# Nanobody substitutions at the HypA interface

The target was the hydrogenase maturation nickel metallochaperone HypA from Gemmatimonadota.

Target sequence: MHEMSLALEVCRIAKRHVSREQLEQIVEVGIEVGDQSGVEPDSLEFWLESMLTTPPFKQGRPVITRVRGDVLRVSYLEVDDGRPDD

Starting nanobody (VHH), numbered sequentially along the chain: EVQLVESGGGLVQPGGSLRLSCAASGFTFSNYYMSWVRQAPGKGLEWIGRISRSGTTSYNPSLESLVTISRDNSKNTLYLQMNSLRAEDTATYYCARSKYGIVPLGGVPGLDVWGQGTTVTVSS

Here is the predicted structure of the unmutated complex.
Amino acid sequence: MHEMSLALEVCRIAKRHVSREQLEQIVEVGIEVGDQSGVEPDSLEFWLESMLTTPPFKQGRPVITRVRGDVLRVSYLEVDDGRPDD
Amino acid sequence: EVQLVESGGGLVQPGGSLRLSCAASGFTFSNYYMSWVRQAPGKGLEWIGRISRSGTTSYNPSLESLVTISRDNSKNTLYLQMNSLRAEDTATYYCARSKYGIVPLGGVPGLDVWGQGTTVTVSS
């Protein structure tokens, strides 16, 4: 399925941007989905909810922001390492 | 109070180089990912890149060959080195802090504290 393949790509992007140890610390993945991207946001969210809680991930949640245009972008990762915010 | 203050902007000739600084105060600078963002006149925000707490960088692919981000955690300072400047690089340049825990991958979501900006004009 198209959205399943995109969710796998989101997971590969996350793996490139944090250490292997940090993958279990990911609590949020921000994704921008445009209204002309051809991507169904609810379907992408479904796959990501499953993949971001499956090893090597542990506790991640997708956060999808709808935007205008032909946009599909992983905008951020949020990592919780247990340290208090300053 | 949390503050970011950019400096080093000004007039530079095409082909020239410029180094911008961003002084941070009011927070533990070394705990945060930092980004540079620019806005050309009449245009939207363009994310330039980020630097991790330990100094690992990631850049907007369209700008990667032109910019270098660095940080000095002992001085609470973020830097942007720009080379081979062109008129299209004329913009206001902002430093920005990621919300704690945020690793920015592109664009501005997750950037919670911004400086006032410093203006770079590339002109003969």
């Amino acid at each position: 399925m198209h959205e399943m393949s995109l969710a796998l790509e989101v997971c590969r992007i996350a793996k490139r941007h944090v250490s292997r140890e940090q993958l279990e610390q990911i609590v949020e993945v921000g994704i921008e989905v445009g209204d002309q991207s051809g991507v169904e946001p609810d379907s992408l969210e479904f796959w990501l909810e499953s993949m971001l809680t499956t090893p090597p991930f542990k506790q991640g949640r997708p956060v999808i922001t709808r935007v205008r245009g032909d946009v599909l972008r992983v905008s951020y990762l949020e990592v919780d390492d247990g340290r208090p915010d300053d | 109070e949390v503050q970011l203050v950019e400096s080093g902007g000004g007039l530079v000739q095409p082909g020239g180089s410029l180094r911008l600084s961003c002084a941070a105060s009011g927070f533990t600078f070394s705990n945060y990912y930092m980004s540079w963002v620019r806005q050309a006149p009449g245009k939207g925000l363009e994310w330039i890149g980020r630097i991790s707490r330990s100094g690992t960088t990631s850049y907007n692919p369209s700008l990667e060959s032109l910019v270098t981000i660095s940080r000095d955690n002992s001085k609470n300072t973020l830097y942007l080195q720009m080379n081979s400047l062109r008129a299209e690089d004329t913009a206001t340049y902002y430093c920005a802090r990621s919300k704690y825990g945020i690793v920015p991958l592109g664009g501005v979501p997750g950037l919670d504290v911004w400086g006032q900006g410093t203006t770079v004009t590339v002109s003969s």

Every structure and outcome described here reflects how a computational model saw the interface, and none came from a laboratory measurement.

## Pro109Glu

The first mutant put a glutamate in place of Pro109, in the binder's CDR3 loop. The proline rested against Glu32, Ser75 and Tyr76 in the target's strands.

Predicted binding was essentially unchanged, and the starting design remained the template, the design on which the next mutant was built. Glu109 kept the packing against Tyr76 and hydrogen-bonded to target Thr65, which may have offset the contacts it gave up.

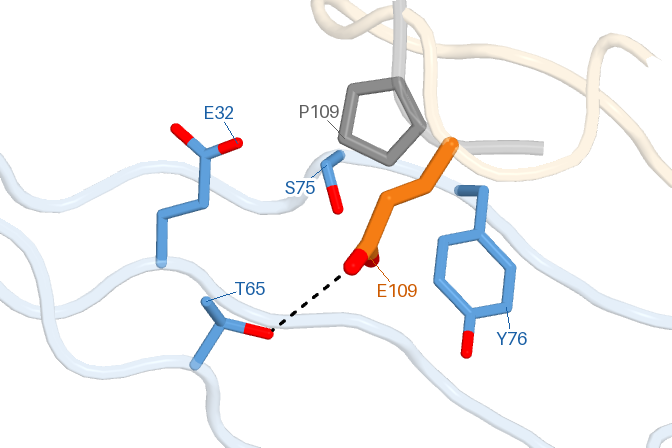
Pro109Glu is shown with the old side chain in gray, the new one in orange, and target Glu32, Thr65, Ser75 and Tyr76 in blue. The close-ups each come from a single predicted structure, whose polar contacts are dashed; a bond that most other predictions lack is treated as absent in the text.

## Val103Arg

Val103 in CDR3, whose backbone hydrogen-bonded to that of target Leu77, was changed to arginine.

Predicted affinity fell, and the template was kept. The mutant could not be placed reliably on the target, so its contacts offered no explanation. A long, charged side chain may have been hard to accommodate where the two backbones paired.

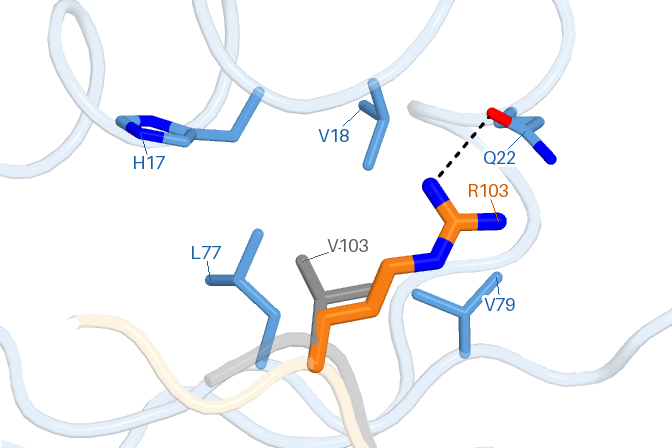
Val103Arg is shown with target His17, Val18, Gln22, Leu77 and Val79.

## Asn31Arg

In CDR1, Asn31 hydrogen-bonded to Arg83 in the target's C-terminal tail. This mutant carried arginine instead.

Predicted binding improved, and the mutant became the template. Arg31 formed a salt bridge with target Asp86 and a hydrogen bond to the backbone of Pro84. It also lay near the positive charge of Arg83, but its reach along this otherwise acidic tail apparently outweighed the repulsion.

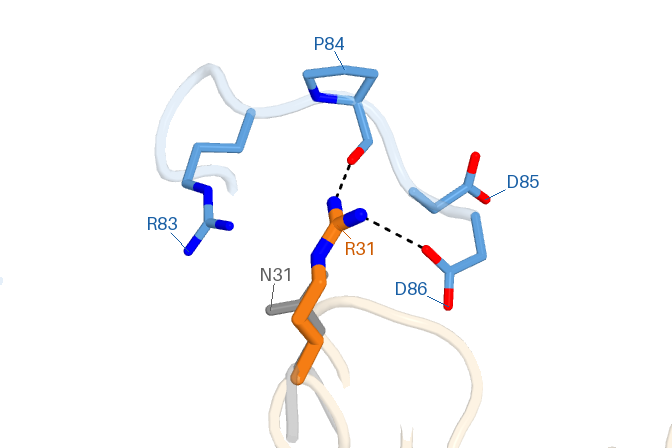
Asn31Arg is shown with target Arg83, Pro84, Asp85 and Asp86.

## Pro104His

Histidine replaced Pro104, a CDR3 residue that only grazed target Ser75 and Tyr76.

The result was a large predicted loss, and proline was retained. No dependable binding arrangement emerged. Proline restricts backbone rotation, so it may have held its neighbors in a shape suited to the target strand. A residue with little direct contact can still matter to a loop.

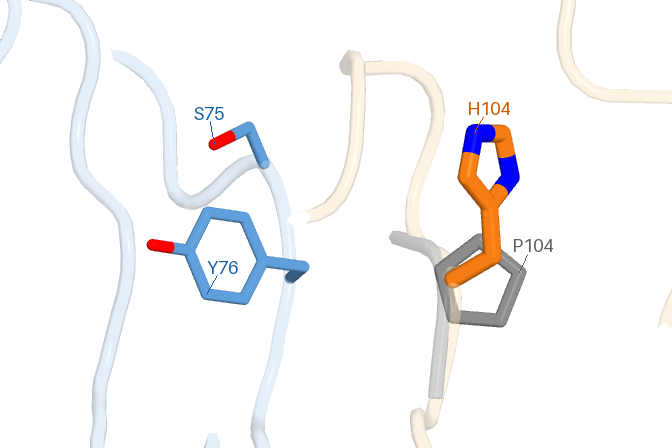
Pro104His is shown with target Ser75 and Tyr76.

## Gly106His

Gly106 in CDR3 was changed to histidine. In the current template, the glycine made only faint contact with target Arg73, Val74 and Ser75.

Computed binding went up, and His106 joined Arg31 in the template. The histidine packed against Arg73, and its backbone hydrogen-bonded to that of Ser75, as the glycine's had in the starting design. The ring probably helped by offering the arginine a flat surface that glycine could not supply.

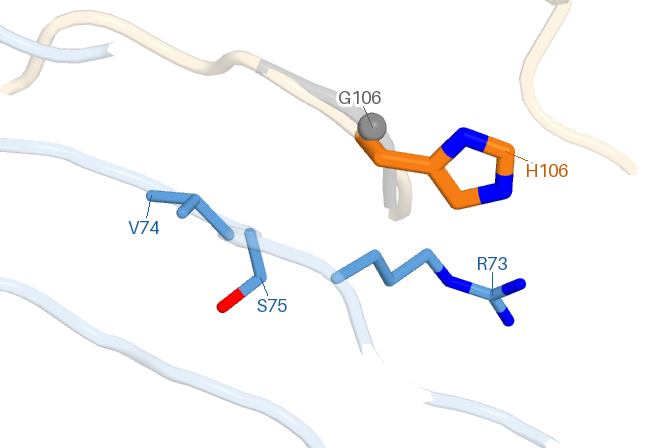
Gly106His is shown with target Arg73, Val74 and Ser75.

## Tyr100Arg

Tyr100 in CDR3 hydrogen-bonded to target Asp81 and lay against both Asp81 and Asp85. The substitution placed an arginine beside these acidic residues.

Predicted affinity fell sharply, so the template kept its tyrosine. Arg100 made a salt bridge with Asp81, bonded to the Pro84 backbone and packed against Asp85 and the like-charged Arg83. Meanwhile, binder Arg31 and Tyr32 lost their hydrogen bonds to the backbones of target Pro84 and Asp86, respectively. Repulsion and the disturbance to CDR1 likely cost more than the salt bridge returned.

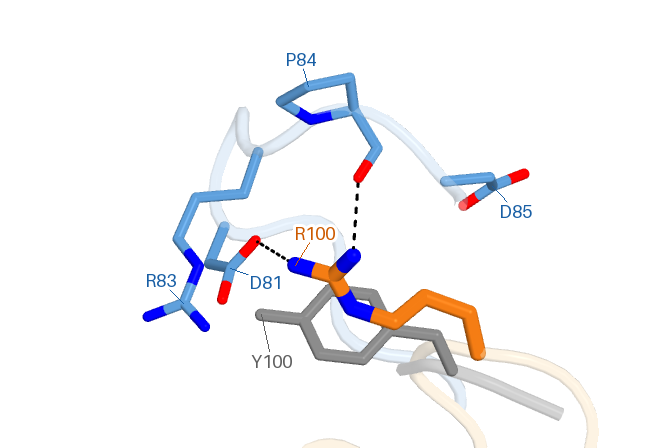
Tyr100Arg is shown with target Asp81, Arg83, Pro84 and Asp85.

## Arg31Asn

This mutant returned CDR1 position 31 to asparagine. In the template, Arg31 sat near target Arg83 and hydrogen-bonded to the Pro84 backbone.

The reversion was predicted to bind worse and was not carried forward. Asn31 merely brushed Arg83, which suggested that the shorter side chain could not reach the backbone of the tail.

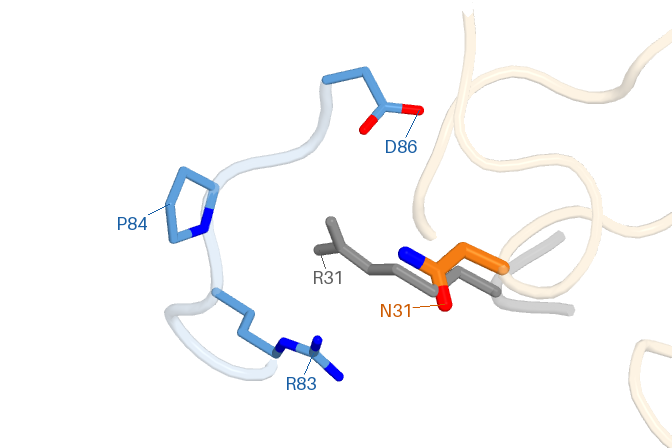
Arg31Asn is shown with target Arg83, Pro84 and Asp86.

## Arg31Asp

The same arginine, bonded to target Pro84 and close to the positive Arg83, was next exchanged for a negatively charged aspartate.

Predicted binding was reduced, and Arg31 stayed. Asp31 found no lasting partner on the target. Binder Tyr32 also lost its bond to the Asp86 backbone, and binder Leu105 its packing against Leu77. As with asparagine, the side chain was probably too short, and a charge opposite to that of Arg83 did not compensate.

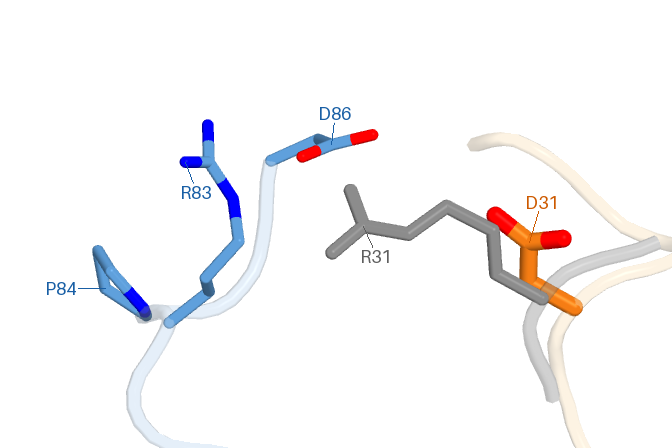
Arg31Asp is shown with target Arg83, Pro84 and Asp86.

## Ile102Lys

Lysine was substituted for Ile102 in CDR3, which lay against Tyr76 and Glu78 on one face of the target strand.

Computed binding went down steeply, and the template stood. The prediction did not settle on a trustworthy complex. Although lysine could in principle pair with Glu78, the compact, nonpolar isoleucine probably fitted this surface better than a flexible, charged chain.

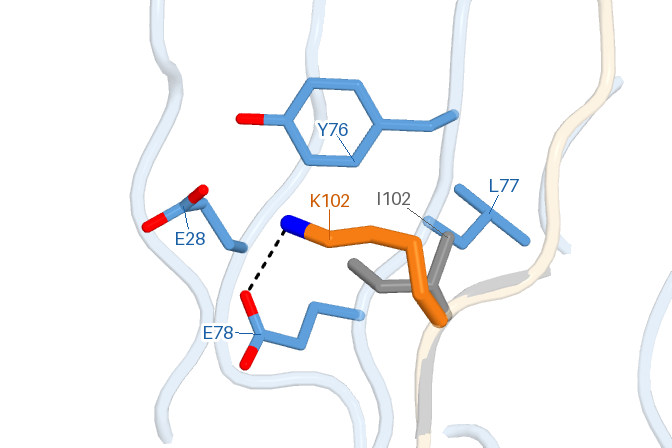
Ile102Lys is shown with target Glu28, Tyr76, Leu77 and Glu78.

## Gly101Glu

Gly101 in CDR3 shared a backbone hydrogen bond with target Val79. This mutant had glutamate there.

It was predicted to bind far worse and was set aside. Its position on the target was too uncertain for contacts to be assigned. Glycine may have been needed because it allowed a close approach, or because it adopted backbone angles that other residues disfavor.

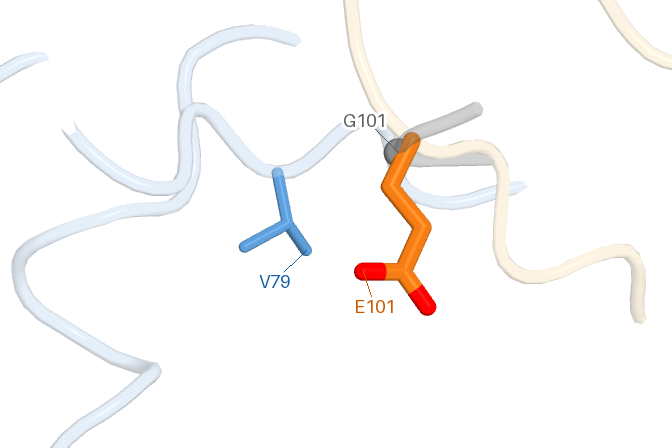
Gly101Glu is shown with target Val79.

## Ile102Tyr

Ile102, the CDR3 residue resting on target Tyr76 and Glu78, was this time replaced by tyrosine.

Predicted affinity fell, and isoleucine was retained. Tyr102 packed against the same residues and added a hydrogen bond to Glu78, so the contacts alone did not explain the loss. Taken with the lysine mutant, the result hinted at a preference for a moderately sized aliphatic side chain.

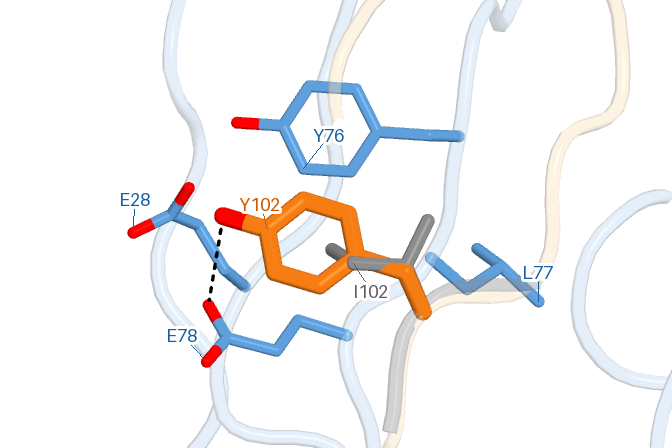
Ile102Tyr is shown with target Glu28, Tyr76, Leu77 and Glu78.

## Leu105Ser

Serine replaced Leu105 in CDR3. The leucine nestled against His17 in a target helix and the strand from Val74 to Leu77, while its backbone bonded to that of Ser75.

Predicted binding was greatly reduced, and the template did not change. No reliable bound arrangement was found. A small, polar serine presumably could not fill the space between helix and strand or replace the leucine's hydrophobic packing.

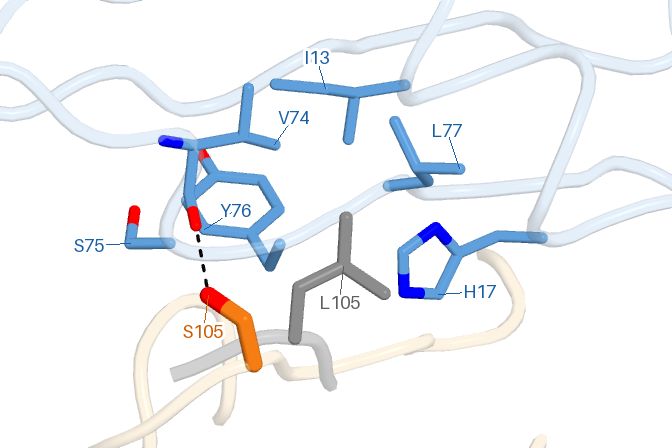
Leu105Ser is shown with target Ile13, His17, Val74, Ser75, Tyr76 and Leu77.

## His106Thr

His106 in CDR3, which leaned on target Arg73 and paired with the Ser75 backbone, was changed to threonine.

A large predicted loss followed, so histidine stayed. Thr106 preserved the Ser75 bond and added one to the backbone of target Val74, but the packing against Arg73 disappeared. Neither threonine nor glycine offered a ring, which supported the idea that this packing mattered. Threonine's branching near the backbone may have been a further burden.

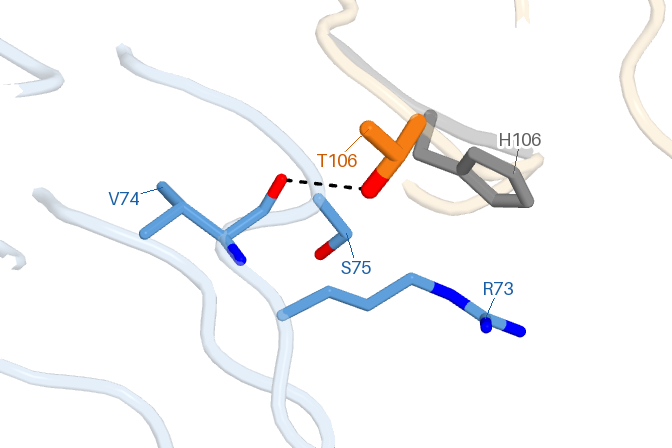
His106Thr is shown with target Arg73, Val74 and Ser75.

## Ser58Ile

In CDR2, Ser58 sat at the rim of the interface, in marginal contact with target His17. Isoleucine took its place.

Predicted affinity rose sharply, and the mutant became the template, now carrying Arg31, Ile58 and His106. The contacts did not account for the gain: Ile58 still only skimmed His17, and binder Leu105 lost its packing against target Leu77. An indirect effect on the neighboring binder loops was possible but remained speculation.

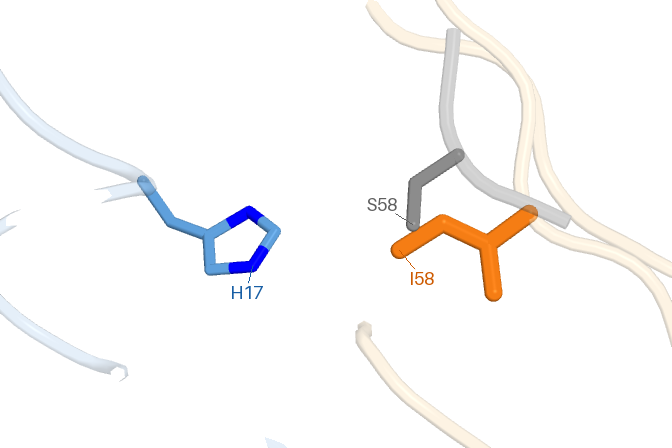
Ser58Ile is shown with target His17.

## Tyr100Glu

Glutamate replaced Tyr100 in CDR3. In this template, the tyrosine hydrogen-bonded to target Asp81 and packed against Asp81, Arg83 and Asp85.

Computed binding went down, and the substitution was dropped. Glu100 lay near the like charge of target Glu78, and the nanobody shifted. Binder Tyr33 gained hydrogen bonds to Asp81, and binder Arg50 bonded to the Val79 backbone, but Thr28 and Arg31 in CDR1 lost their bonds to Asp86 and Pro84, respectively. As with Tyr100Arg, removing the ring seemed to loosen the hold of CDR1 on the tail.

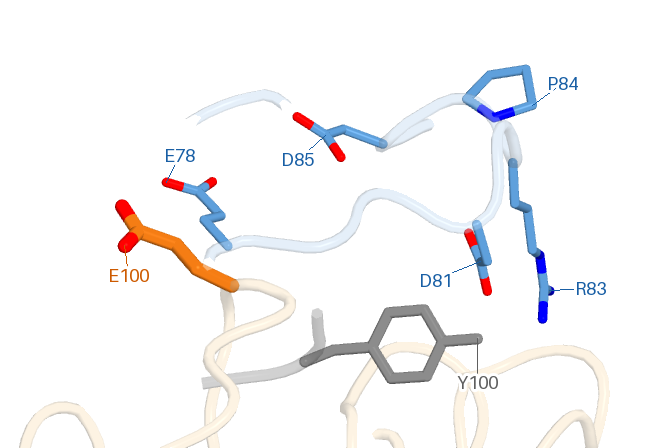
Tyr100Glu is shown with target Glu78, Asp81, Arg83, Pro84 and Asp85.

## Arg31Asn alongside Ile58

Asparagine was tried again at CDR1 position 31, now with Ile58 present. Here Arg31 bonded to the backbone of target Pro84 and formed a salt bridge with Asp86.

Predicted binding was reduced, and the template kept Arg31. Asn31 made no persistent target contact, and binder Leu105 no longer packed against Ser75. The preference for arginine, probably a matter of reach and charge, thus held across different backgrounds.

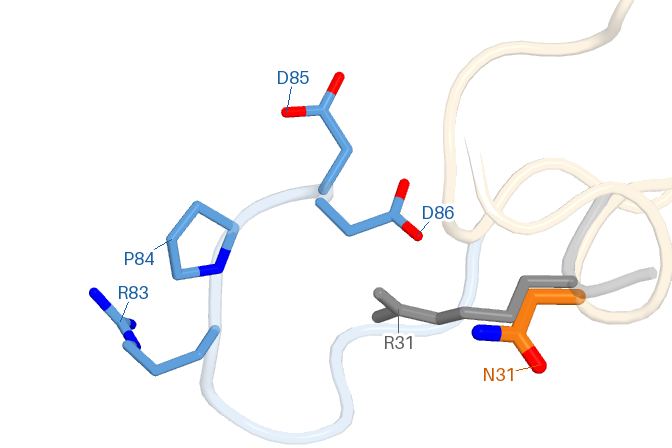
Arg31Asn is shown with target Arg83, Pro84, Asp85 and Asp86.

## Val103Ile

Val103 in CDR3 both packed against target Leu77 and hydrogen-bonded to its backbone in this template. Isoleucine enlarged the side chain by one carbon.

Predicted affinity stayed about level, and valine was kept. Ile103 maintained the backbone bond, although its packing against Leu77 was absent, as was that of binder Leu105 against Ser75. Set beside the arginine mutant, this suggested that the position accepted branched, nonpolar residues that left the backbone pairing intact.

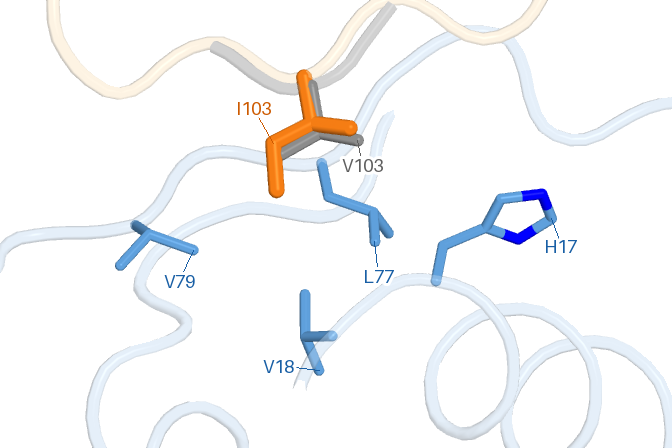
Val103Ile is shown with target His17, Val18, Leu77 and Val79.

## Tyr100Gly

Glycine at CDR3 position 100 removed the tyrosine side chain, which had bonded to target Asp81 and lain against Asp81, Arg83 and Asp85.

The mutant was predicted to bind much worse and was not adopted. Gly100 had only slight contact with target Glu78, and the nanobody moved. As in the glutamate mutant, binder Tyr33 and Arg50 gained bonds to Asp81 and Val79, while binder Thr28 and Arg31 lost theirs to Asp86 and Pro84. Since positive, negative and absent side chains all brought predicted losses, the tyrosine's combination of ring and hydroxyl was probably what suited the tail.

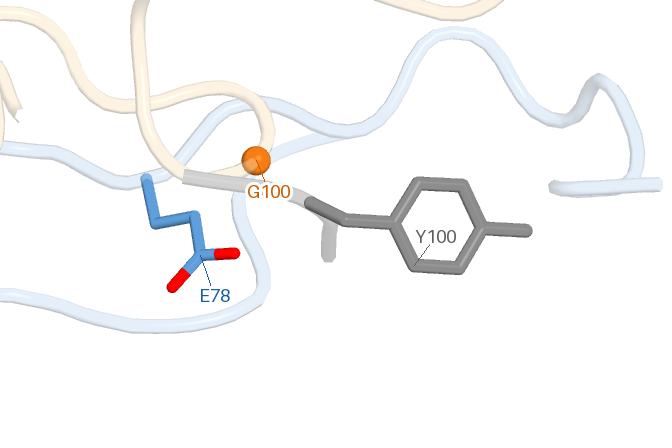
Tyr100Gly is shown with target Glu78, with the old binder laid onto the new pose.

## The design carrying Asn31Arg, Ser58Ile and Gly106His

The best design overall combined these three substitutions. It was predicted to bind far better than the starting nanobody, and its interface was modelled with confidence.

Final sequence: EVQLVESGGGLVQPGGSLRLSCAASGFTFSRYYMSWVRQAPGKGLEWIGRISRSGTTIYNPSLESLVTISRDNSKNTLYLQMNSLRAEDTATYYCARSKYGIVPLHGVPGLDVWGQGTTVTVSS

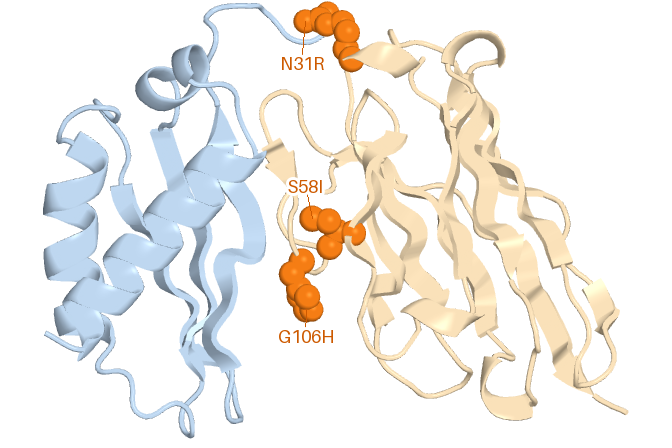
The whole final complex is shown with the target in pale blue, the binder in pale orange, and the side chains that differ from the start as orange spheres.

## What HypA wanted from a binder

The predictions favored a CDR3 that ran along the target strand from Arg73 to Val79, with backbone hydrogen bonds from binder Gly101, Val103, Leu105 and His106. The preferred binder residues were glycine at 101, a compact hydrophobic isoleucine at 102, valine or isoleucine at 103, and proline at 104. Leucine at 105 bridged the target's helix and strand, and a histidine ring at 106 met target Arg73. Position 109 tolerated either proline or glutamate.

At the target's tail, from Asp81 to Asp86, the predictions favored an aromatic, hydrogen-bonding tyrosine at binder position 100 and a long, positive arginine at 31. Binder Phe27, Thr28 and Tyr32 also contacted Asp86, and Lys99 formed a salt bridge with target Glu78, though none of these was varied. Isoleucine was strongly favored over serine at binder position 58, for reasons the contacts did not reveal.

The predictions argued against charged residues of the kinds tried at binder positions 101 to 103, tyrosine at 102, histidine at 104, small polar residues at 105 or 106, short side chains at 31, and removal of Tyr100. A new hydrogen bond or salt bridge was no guarantee of a predicted gain, particularly when it came at the expense of existing packing or of the hold on the tail.